A binder for this site on the DinB-like domain-containing protein from Candidatus Marsarchaeota faces a mixed chemical problem. Aromatic and aliphatic side chains lie among acidic and basic ones, across helices, strands and loops, so covering the nonpolar surface risks burying charges without partners.

Target sequence: MLGYEELFDYFKRERDKIVSALEKMPLDEFTRNRELSFYSIKDVLVHTVLVEDNWLHYRAAGRGEAQVKFDDFKSLDDVRRYMREVDQKTHELFKRLKPEDLRKEVRRVYPDGRVSVYTLEQVLYHVPIEVIYHYGEIFAEFWRMNVDAPYYSYLNYSKDKEK

Starting binder, a helical miniprotein of 73 residues: MEEYVRRAFAIANDASLSEKEIDDRLTAMLLGMSEDDIRELVRVLRREADKNPRFDKTYKLVHDIGYEFYDEI

All structures and binding effects here are a prediction model's presumably sensible estimates, and none has been measured. Each design mutates the best binder so far, called the parent sequence.

The first design combines Glu35 to Trp, His63 to Met and Phe69 to Thr, and the modelled interaction gets weaker. In the parent, Glu35 on helix 3 forms a salt bridge with target Arg114. On helix 4, His63 hydrogen-bonds to the backbone of target Ser37 and rests against Phe38, while Phe69 covers target Pro111. The variant cannot be placed reliably, so the costliest mutation is unknown.

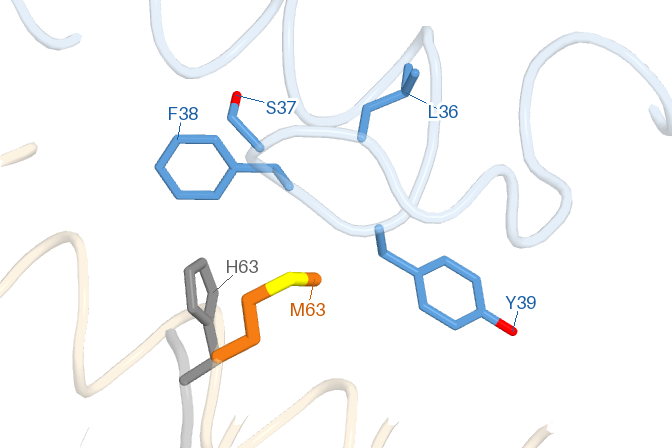
His63 to Met beside target Ser37, Phe38 and Tyr39, with the old side chain gray, the new one orange and target residues blue. Only one of the repeated predictions is pictured each time, with dashes for its possible hydrogen bonds; a bond that most other predictions lack is treated as absent in the text.

Asp50 to Asn, Lys60 to Arg and Glu68 to Leu together are predicted to boost binding. Asp50, on helix 3, sits near the like-charged target Glu35, whereas neutral Asn hydrogen-bonds to it. Leu68 removes another acid, near target Glu65, and touches target Pro111. Arg60 keeps the salt bridges to target Asp43 and Asp71. Relief of charge repulsion is a plausible explanation, and all three mutations enter the parent sequence.

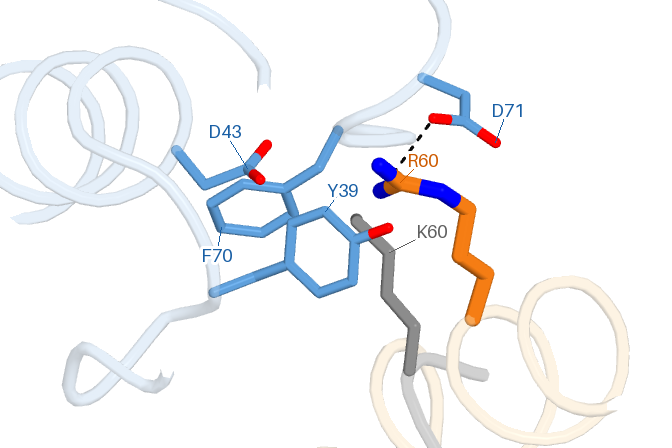
Lys60 to Arg among target Tyr39, Asp43, Phe70 and Asp71.

With Ala49 to Ser, Tyr67 to Phe and Ile73 to Gln, the modelled interaction weakens. Tyr67 on helix 4 lies against target Phe38, Leu50 and Phe70, while Phe meets Phe38 and His47. The binder's terminal residue loses a backbone hydrogen bond to target Glu130, and Ser49 makes no lasting contact. The binder also shifts, and its salt bridge to target Arg114 breaks.

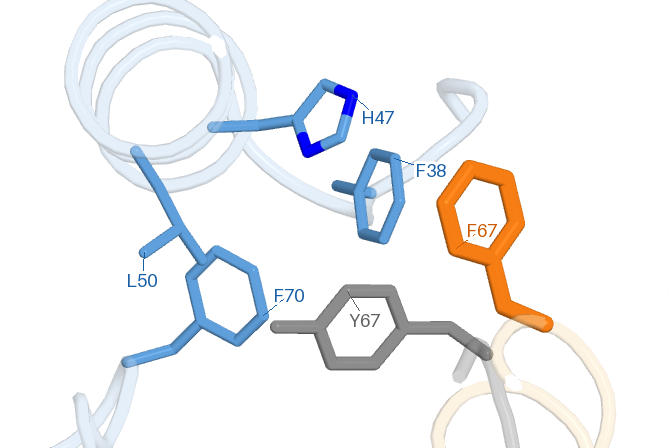
Tyr67 to Phe with target Phe38, His47, Leu50 and Phe70.

Pairing Ser34 to Thr with Tyr67 to Phe is also predicted to diminish binding. Binder loop position 34 has no stable contact in either form, while Phe67 again leaves target Leu50 and Phe70 as the binder moves. The missing hydroxyl is the likelier cause, although an indirect effect of the loop mutation is possible.

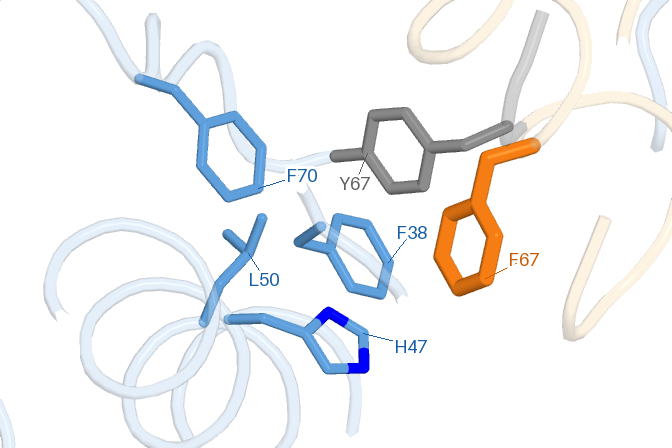
Tyr67 to Phe near target Phe38, His47, Leu50 and Phe70.

Asp64 to Asn, Tyr67 to Phe and Ile73 to Gln give a weaker modelled interaction. Asn64 on helix 4 settles against target Phe70, which Asp only grazes. However, Phe67 again trades target Leu50 and Phe70 for His47, and Gln73 lacks the bond to target Glu130.

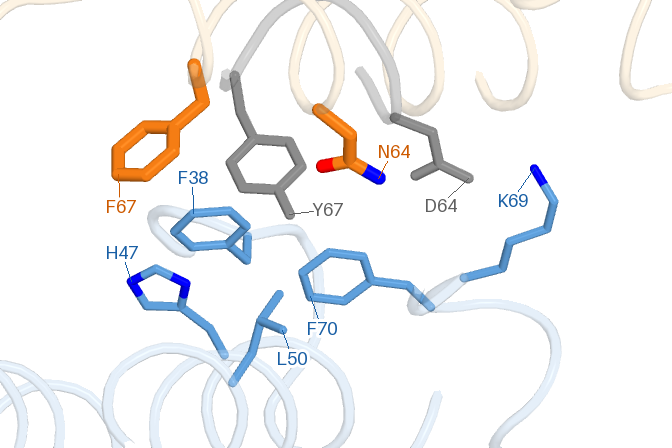
Tyr67 to Phe and Asp64 to Asn beside target Phe38, Leu50, Lys69 and Phe70.

Predicted binding falls sharply with Asp56 to Asn, Tyr59 to Trp and His63 to Tyr. All three lie on helix 4, where Asp56 hydrogen-bonds to target Tyr39, Tyr59 leans on that same residue, and His63 meets target Phe38 and Phe70. Larger rings may not fit here, but there is no dependable model of the variant complex to confirm it.

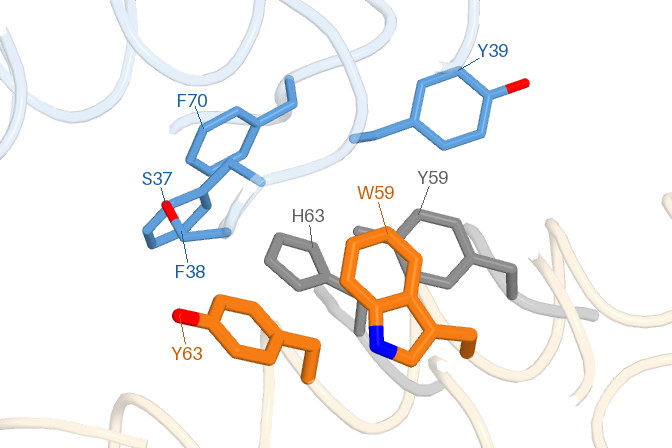
His63 to Tyr and Tyr59 to Trp near target Ser37, Phe38, Tyr39 and Phe70.

The next design carries Glu19 to Asp, Asp64 to Asn and Ile73 to Gln, and the modelled interaction gets stronger. Asn64 contacts target Phe38 and Phe70 and hydrogen-bonds to target Asp43 and the Tyr39 backbone. An amide, which can donate hydrogen bonds, probably suits this acidic neighbourhood better than a carboxylate. Asp19 on helix 2 has no steady partner, and Gln73 only brushes target His47 and Glu130. All three join the parent sequence. The same mutations at 64 and 73 fare worse alongside Phe67, which further implicates that substitution.

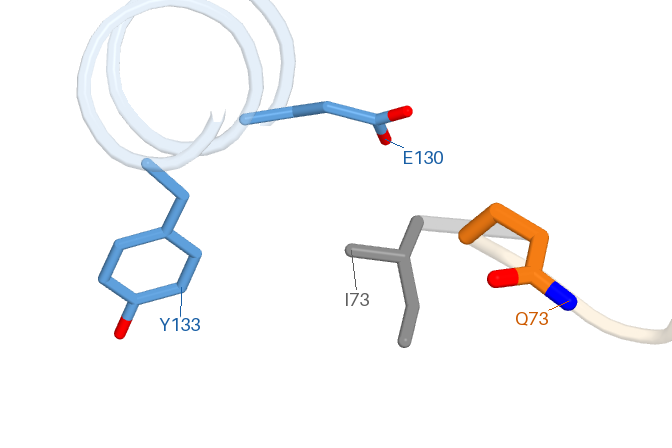
Ile73 to Gln near target Glu130 and Tyr133.

Asp56 to Met, Arg60 to Phe and Glu72 to Val are predicted to diminish binding greatly. They remove the polar groups through which Asp56 bonds to target Tyr39, Arg60 pairs with target Asp71, and Glu72 in the binder's tail pairs with target Arg108. Nonpolar side chains cannot replace those bonds, and the variant's placement is uncertain.

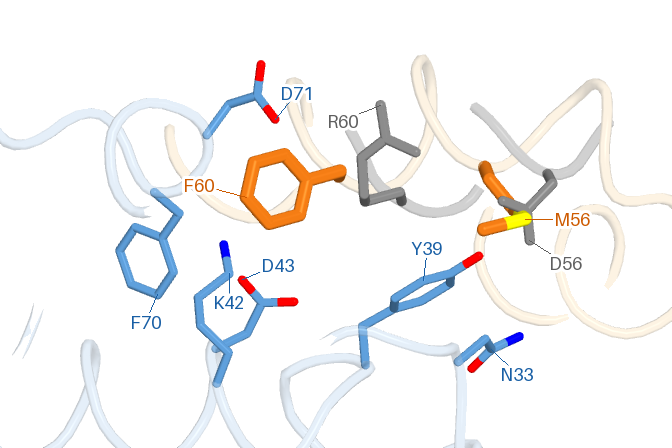
Arg60 to Phe and Asp56 to Met beside target Tyr39, Asp43 and Asp71.

The modelled interaction becomes much weaker with Tyr59 to Asn, Leu61 to Asn and Glu72 to Met. In the parent, Tyr59 covers target Asn33 and Tyr39, and Glu72 bonds to target Arg108, Tyr110 and Tyr118. Leu61 hardly reaches the target, but Asn is a poor helix former and may unsettle helix 4. No trustworthy arrangement emerges to separate these effects.

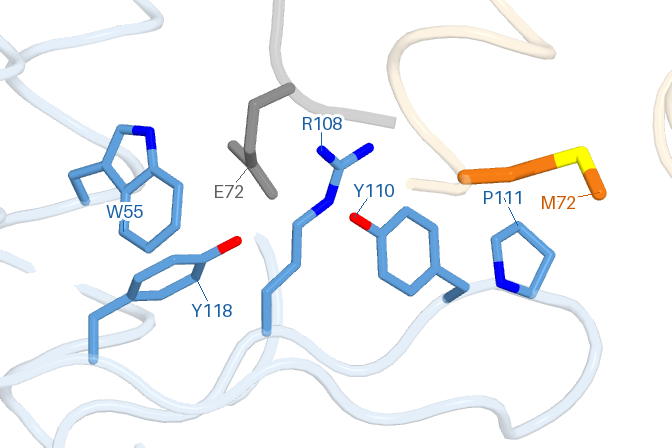
Glu72 to Met, overlaid on the parent's pose, with target Trp55, Arg108, Tyr110 and Tyr118.

Asp24 to Leu, Leu31 to Ala and Gln73 to Glu leave predicted binding about the same. On helix 2, the small Ala31 gives up most of the contact with target Pro111 and Asp112, while binder positions 24 and 73 lose only glancing contacts. This packing seems dispensable, and the parent sequence stays as it is.

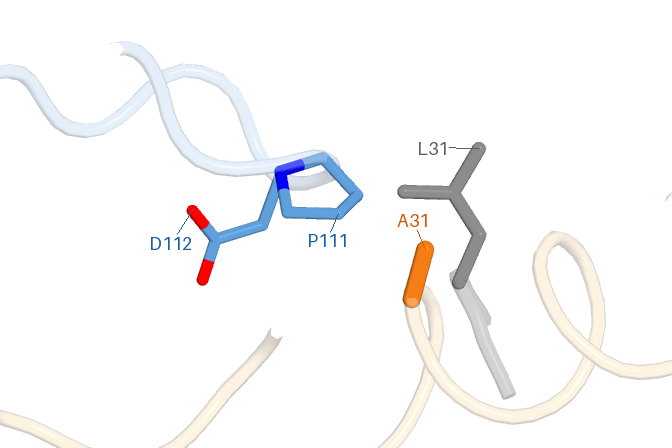
Leu31 to Ala beside target Pro111 and Asp112.

Combining Asp23 to Trp with Tyr67 to Phe makes the modelled interaction far weaker. Asp23 on helix 2 forms a salt bridge with target Lys69, whereas Trp finds no lasting partner. Phe67 keeps target Phe38 and His47 but loses Leu50 and Phe70. Both losses may contribute.

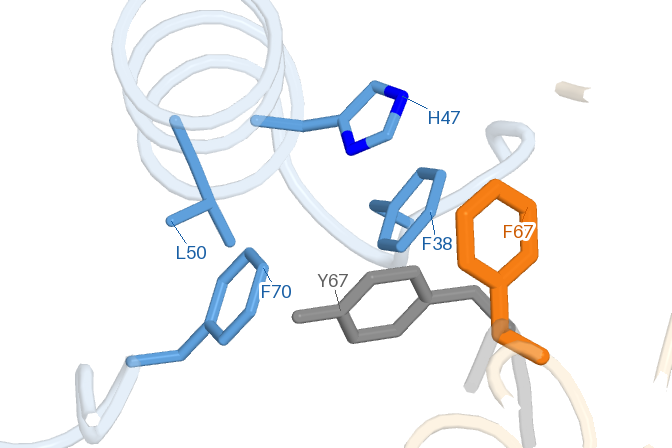
Tyr67 to Phe among target Phe38, His47, Leu50 and Phe70.

After Leu31 to Ile, Asp56 to Glu and Leu61 to Glu, the modelled interaction is essentially unchanged. Ile31 still lies against target Pro111 and Asp112, and Glu56 preserves the hydrogen bond to target Tyr39. Glu61 brings a like charge near target Asp71 without an evident net cost. None is carried forward.

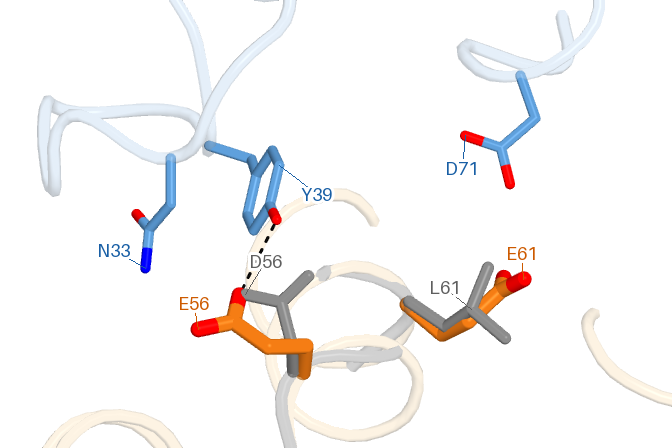
Asp56 to Glu and Leu61 to Glu near target Asn33, Tyr39 and Asp71.

Asp56 to Trp, Tyr59 to Trp and Asn64 to Val are expected to diminish binding severely. Bulky indoles replace residues that fit around target Tyr39, and Val cannot reproduce the amide's hydrogen bonds to target Asp43 and the Tyr39 backbone. Crowding and lost polar contacts are plausible causes, though the model cannot position this variant with confidence.

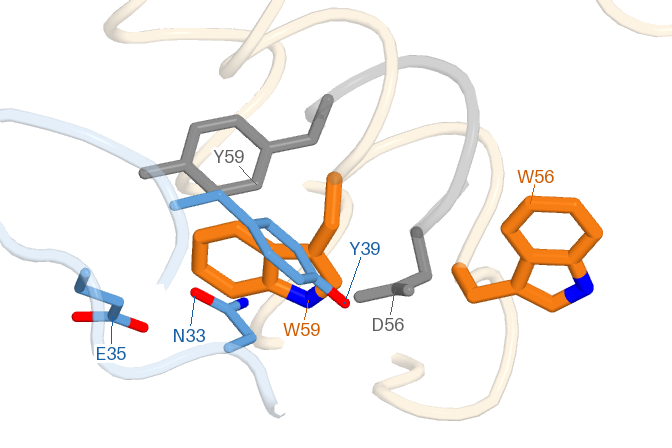
Asp56 to Trp and Tyr59 to Trp, overlaid on the parent's pose, with target Asn33, Glu35 and Tyr39.

With Leu31 to Val, Arg46 to Tyr and Glu72 to Val, predicted binding drops steeply. In the parent, Leu31 touches target Pro111 and Asp112, Arg46 on helix 3 lies against target Glu35, and Glu72 pairs with target Arg108. Losing a positive charge beside a target acid may matter, but the variant has no reliable pose to examine.

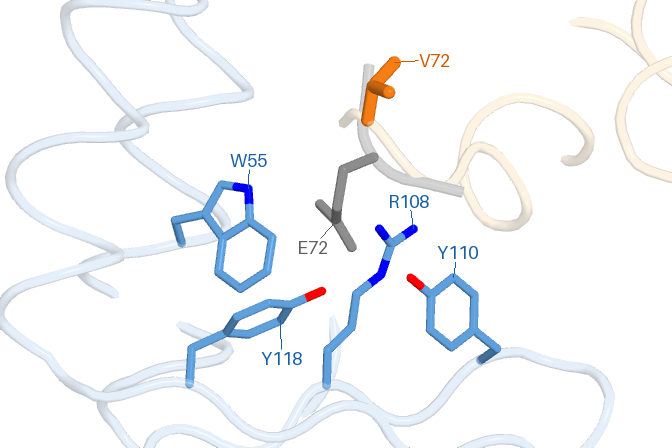
Glu72 to Val near target Trp55, Arg108, Tyr110 and Tyr118.

Leu31 to Arg and Glu72 to Ile make the modelled interaction much stronger. The local contacts do not explain this: Arg31 has no stable partner, and Ile72 only skims target Phe38, giving up the bonds to target Arg108, Tyr110 and Tyr118. The binder shifts, however, so that its Glu35 pairs with target Arg114 and its Arg46 bonds to the backbone of target Ser37. The gain may come from this repositioning, and the earlier losses with Val or Met at 72 may owe more to their companion mutations. Both mutations enter the parent sequence.

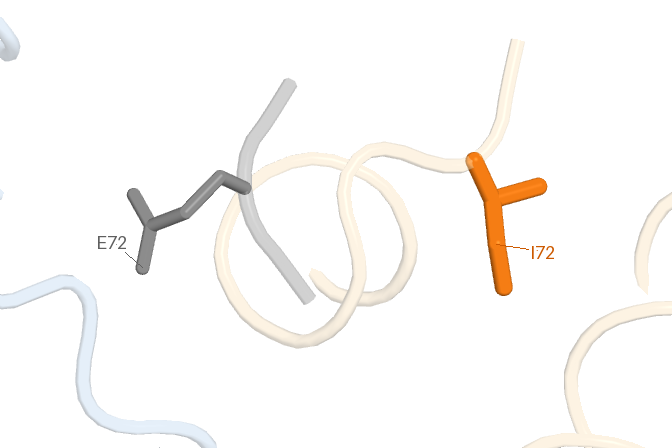
Glu72 to Ile, with the old binder overlaid on the new pose and no target residue near enough to draw.

Leu61 to His, Leu68 to Tyr and Phe69 to Trp are predicted to diminish binding. Tyr68 adds contacts with target Leu50, Ala66 and Val68, Trp69 retains target Arg108 and Pro111, and His61 makes no steady contact. Elsewhere, binder Arg60 and Asn64 lose hydrogen bonds to target Tyr39 and Val68 respectively, so the larger rings may gain contact at their neighbours' expense.

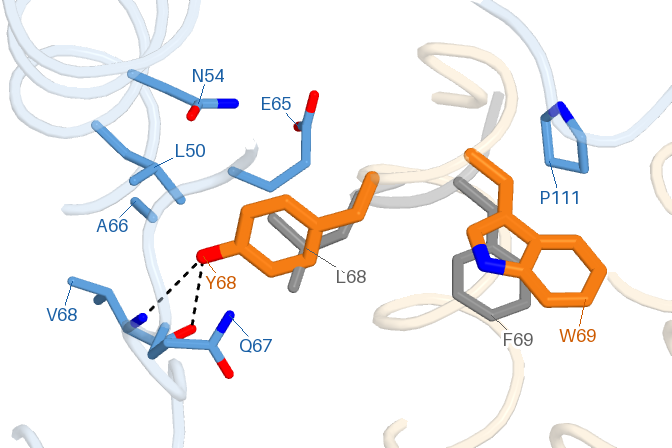
Leu68 to Tyr and Phe69 to Trp beside target Leu50, Ala66, Val68 and Pro111.

Glu35 to Asp with His63 to Ile weakens the modelled interaction greatly. The shorter Asp35 scarcely reaches target Arg114, and the salt bridge is lost. Ile63 still meets target Phe38 and adds Tyr39, but the binder shifts and loses hydrogen bonds to target Ser37 and Asn33. Either reduced reach or the branched side chain could be responsible.

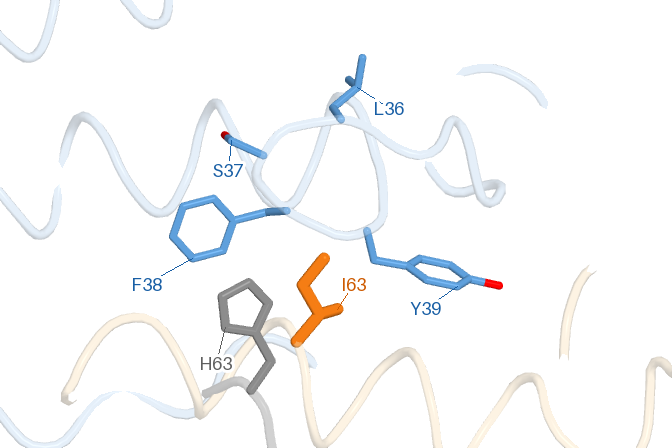
His63 to Ile near target Leu36, Ser37, Phe38 and Tyr39.

Asp23 to Trp, Tyr67 to Phe and Phe69 to Met bring a large fall in predicted binding. Each keeps its target partners: Lys69 for Trp23; Phe38, His47 and Leu50 for Phe67; Arg108 and Pro111 for Met69. Binder Arg46 and Asn50 lose their hydrogen bonds to target Ser37 and Asn33, but the contacts hardly account for so large an effect.

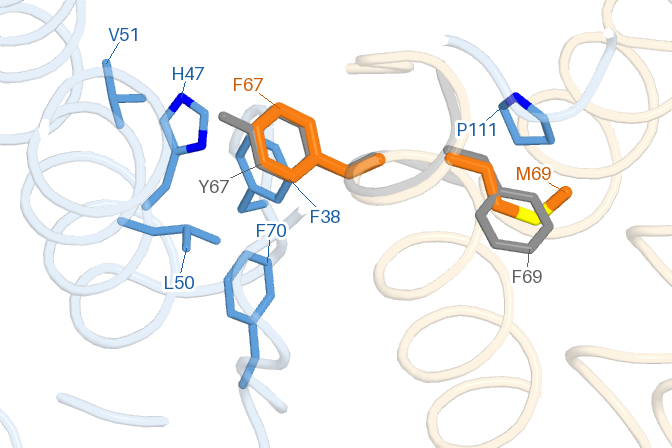
Tyr67 to Phe and Phe69 to Met with target Phe38, His47, Leu50 and Pro111.

The best design overall carries Glu19 to Asp, Leu31 to Arg, Asp50 to Asn, Lys60 to Arg, Asp64 to Asn, Glu68 to Leu, Glu72 to Ile and Ile73 to Gln. Its interface is confidently modelled, and its predicted binding is far stronger than the starting binder's.

Its sequence: MEEYVRRAFAIANDASLSDKEIDDRLTAMLRGMSEDDIRELVRVLRREANKNPRFDKTYRLVHNIGYLFYDIQ

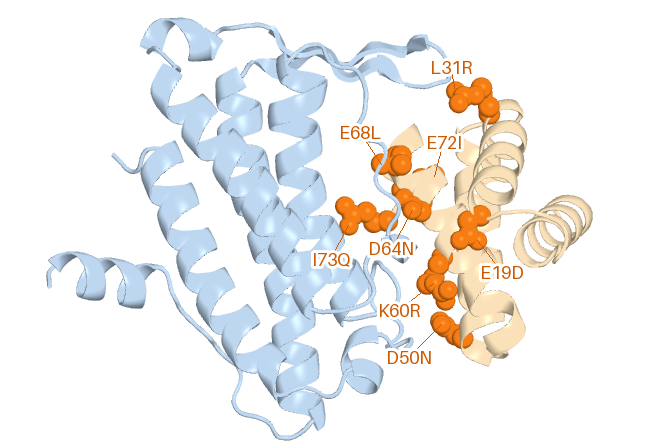
The final complex, with the target pale blue, the binder pale orange and side chains that differ from the start as orange spheres.

For this target, the predictions favor an interface carried by helix 4. Binder Asp56, Tyr59 and Arg60 surround target Tyr39 with an acid, a ring and a base, and Arg60 also pairs with target Asp71. Binder His63 and Tyr67 cover target Phe38, while Leu68 and Phe69 make backbone hydrogen bonds to target Arg108, and Phe69 and Tyr70 cover target Pro111. Near the target's acids, neutral residues appear preferable to carboxylates: amides at binder positions 50 and 64, and Leu at 68.

At the edges, the favored arrangement has a long acid at binder position 35 reaching target Arg114, and Arg at 46 bonding to the target backbone. With Ile at 72, the tail presents Asp71 to target Arg59 and Arg108, and Gln73 to target Glu130 and His134.

The predictions disfavor Phe at binder position 67, Trp at 23, replacement of Tyr59 or His63, and nonpolar residues at 56, 60 or 64. Because every design changes several residues, these preferences are inferred from combinations.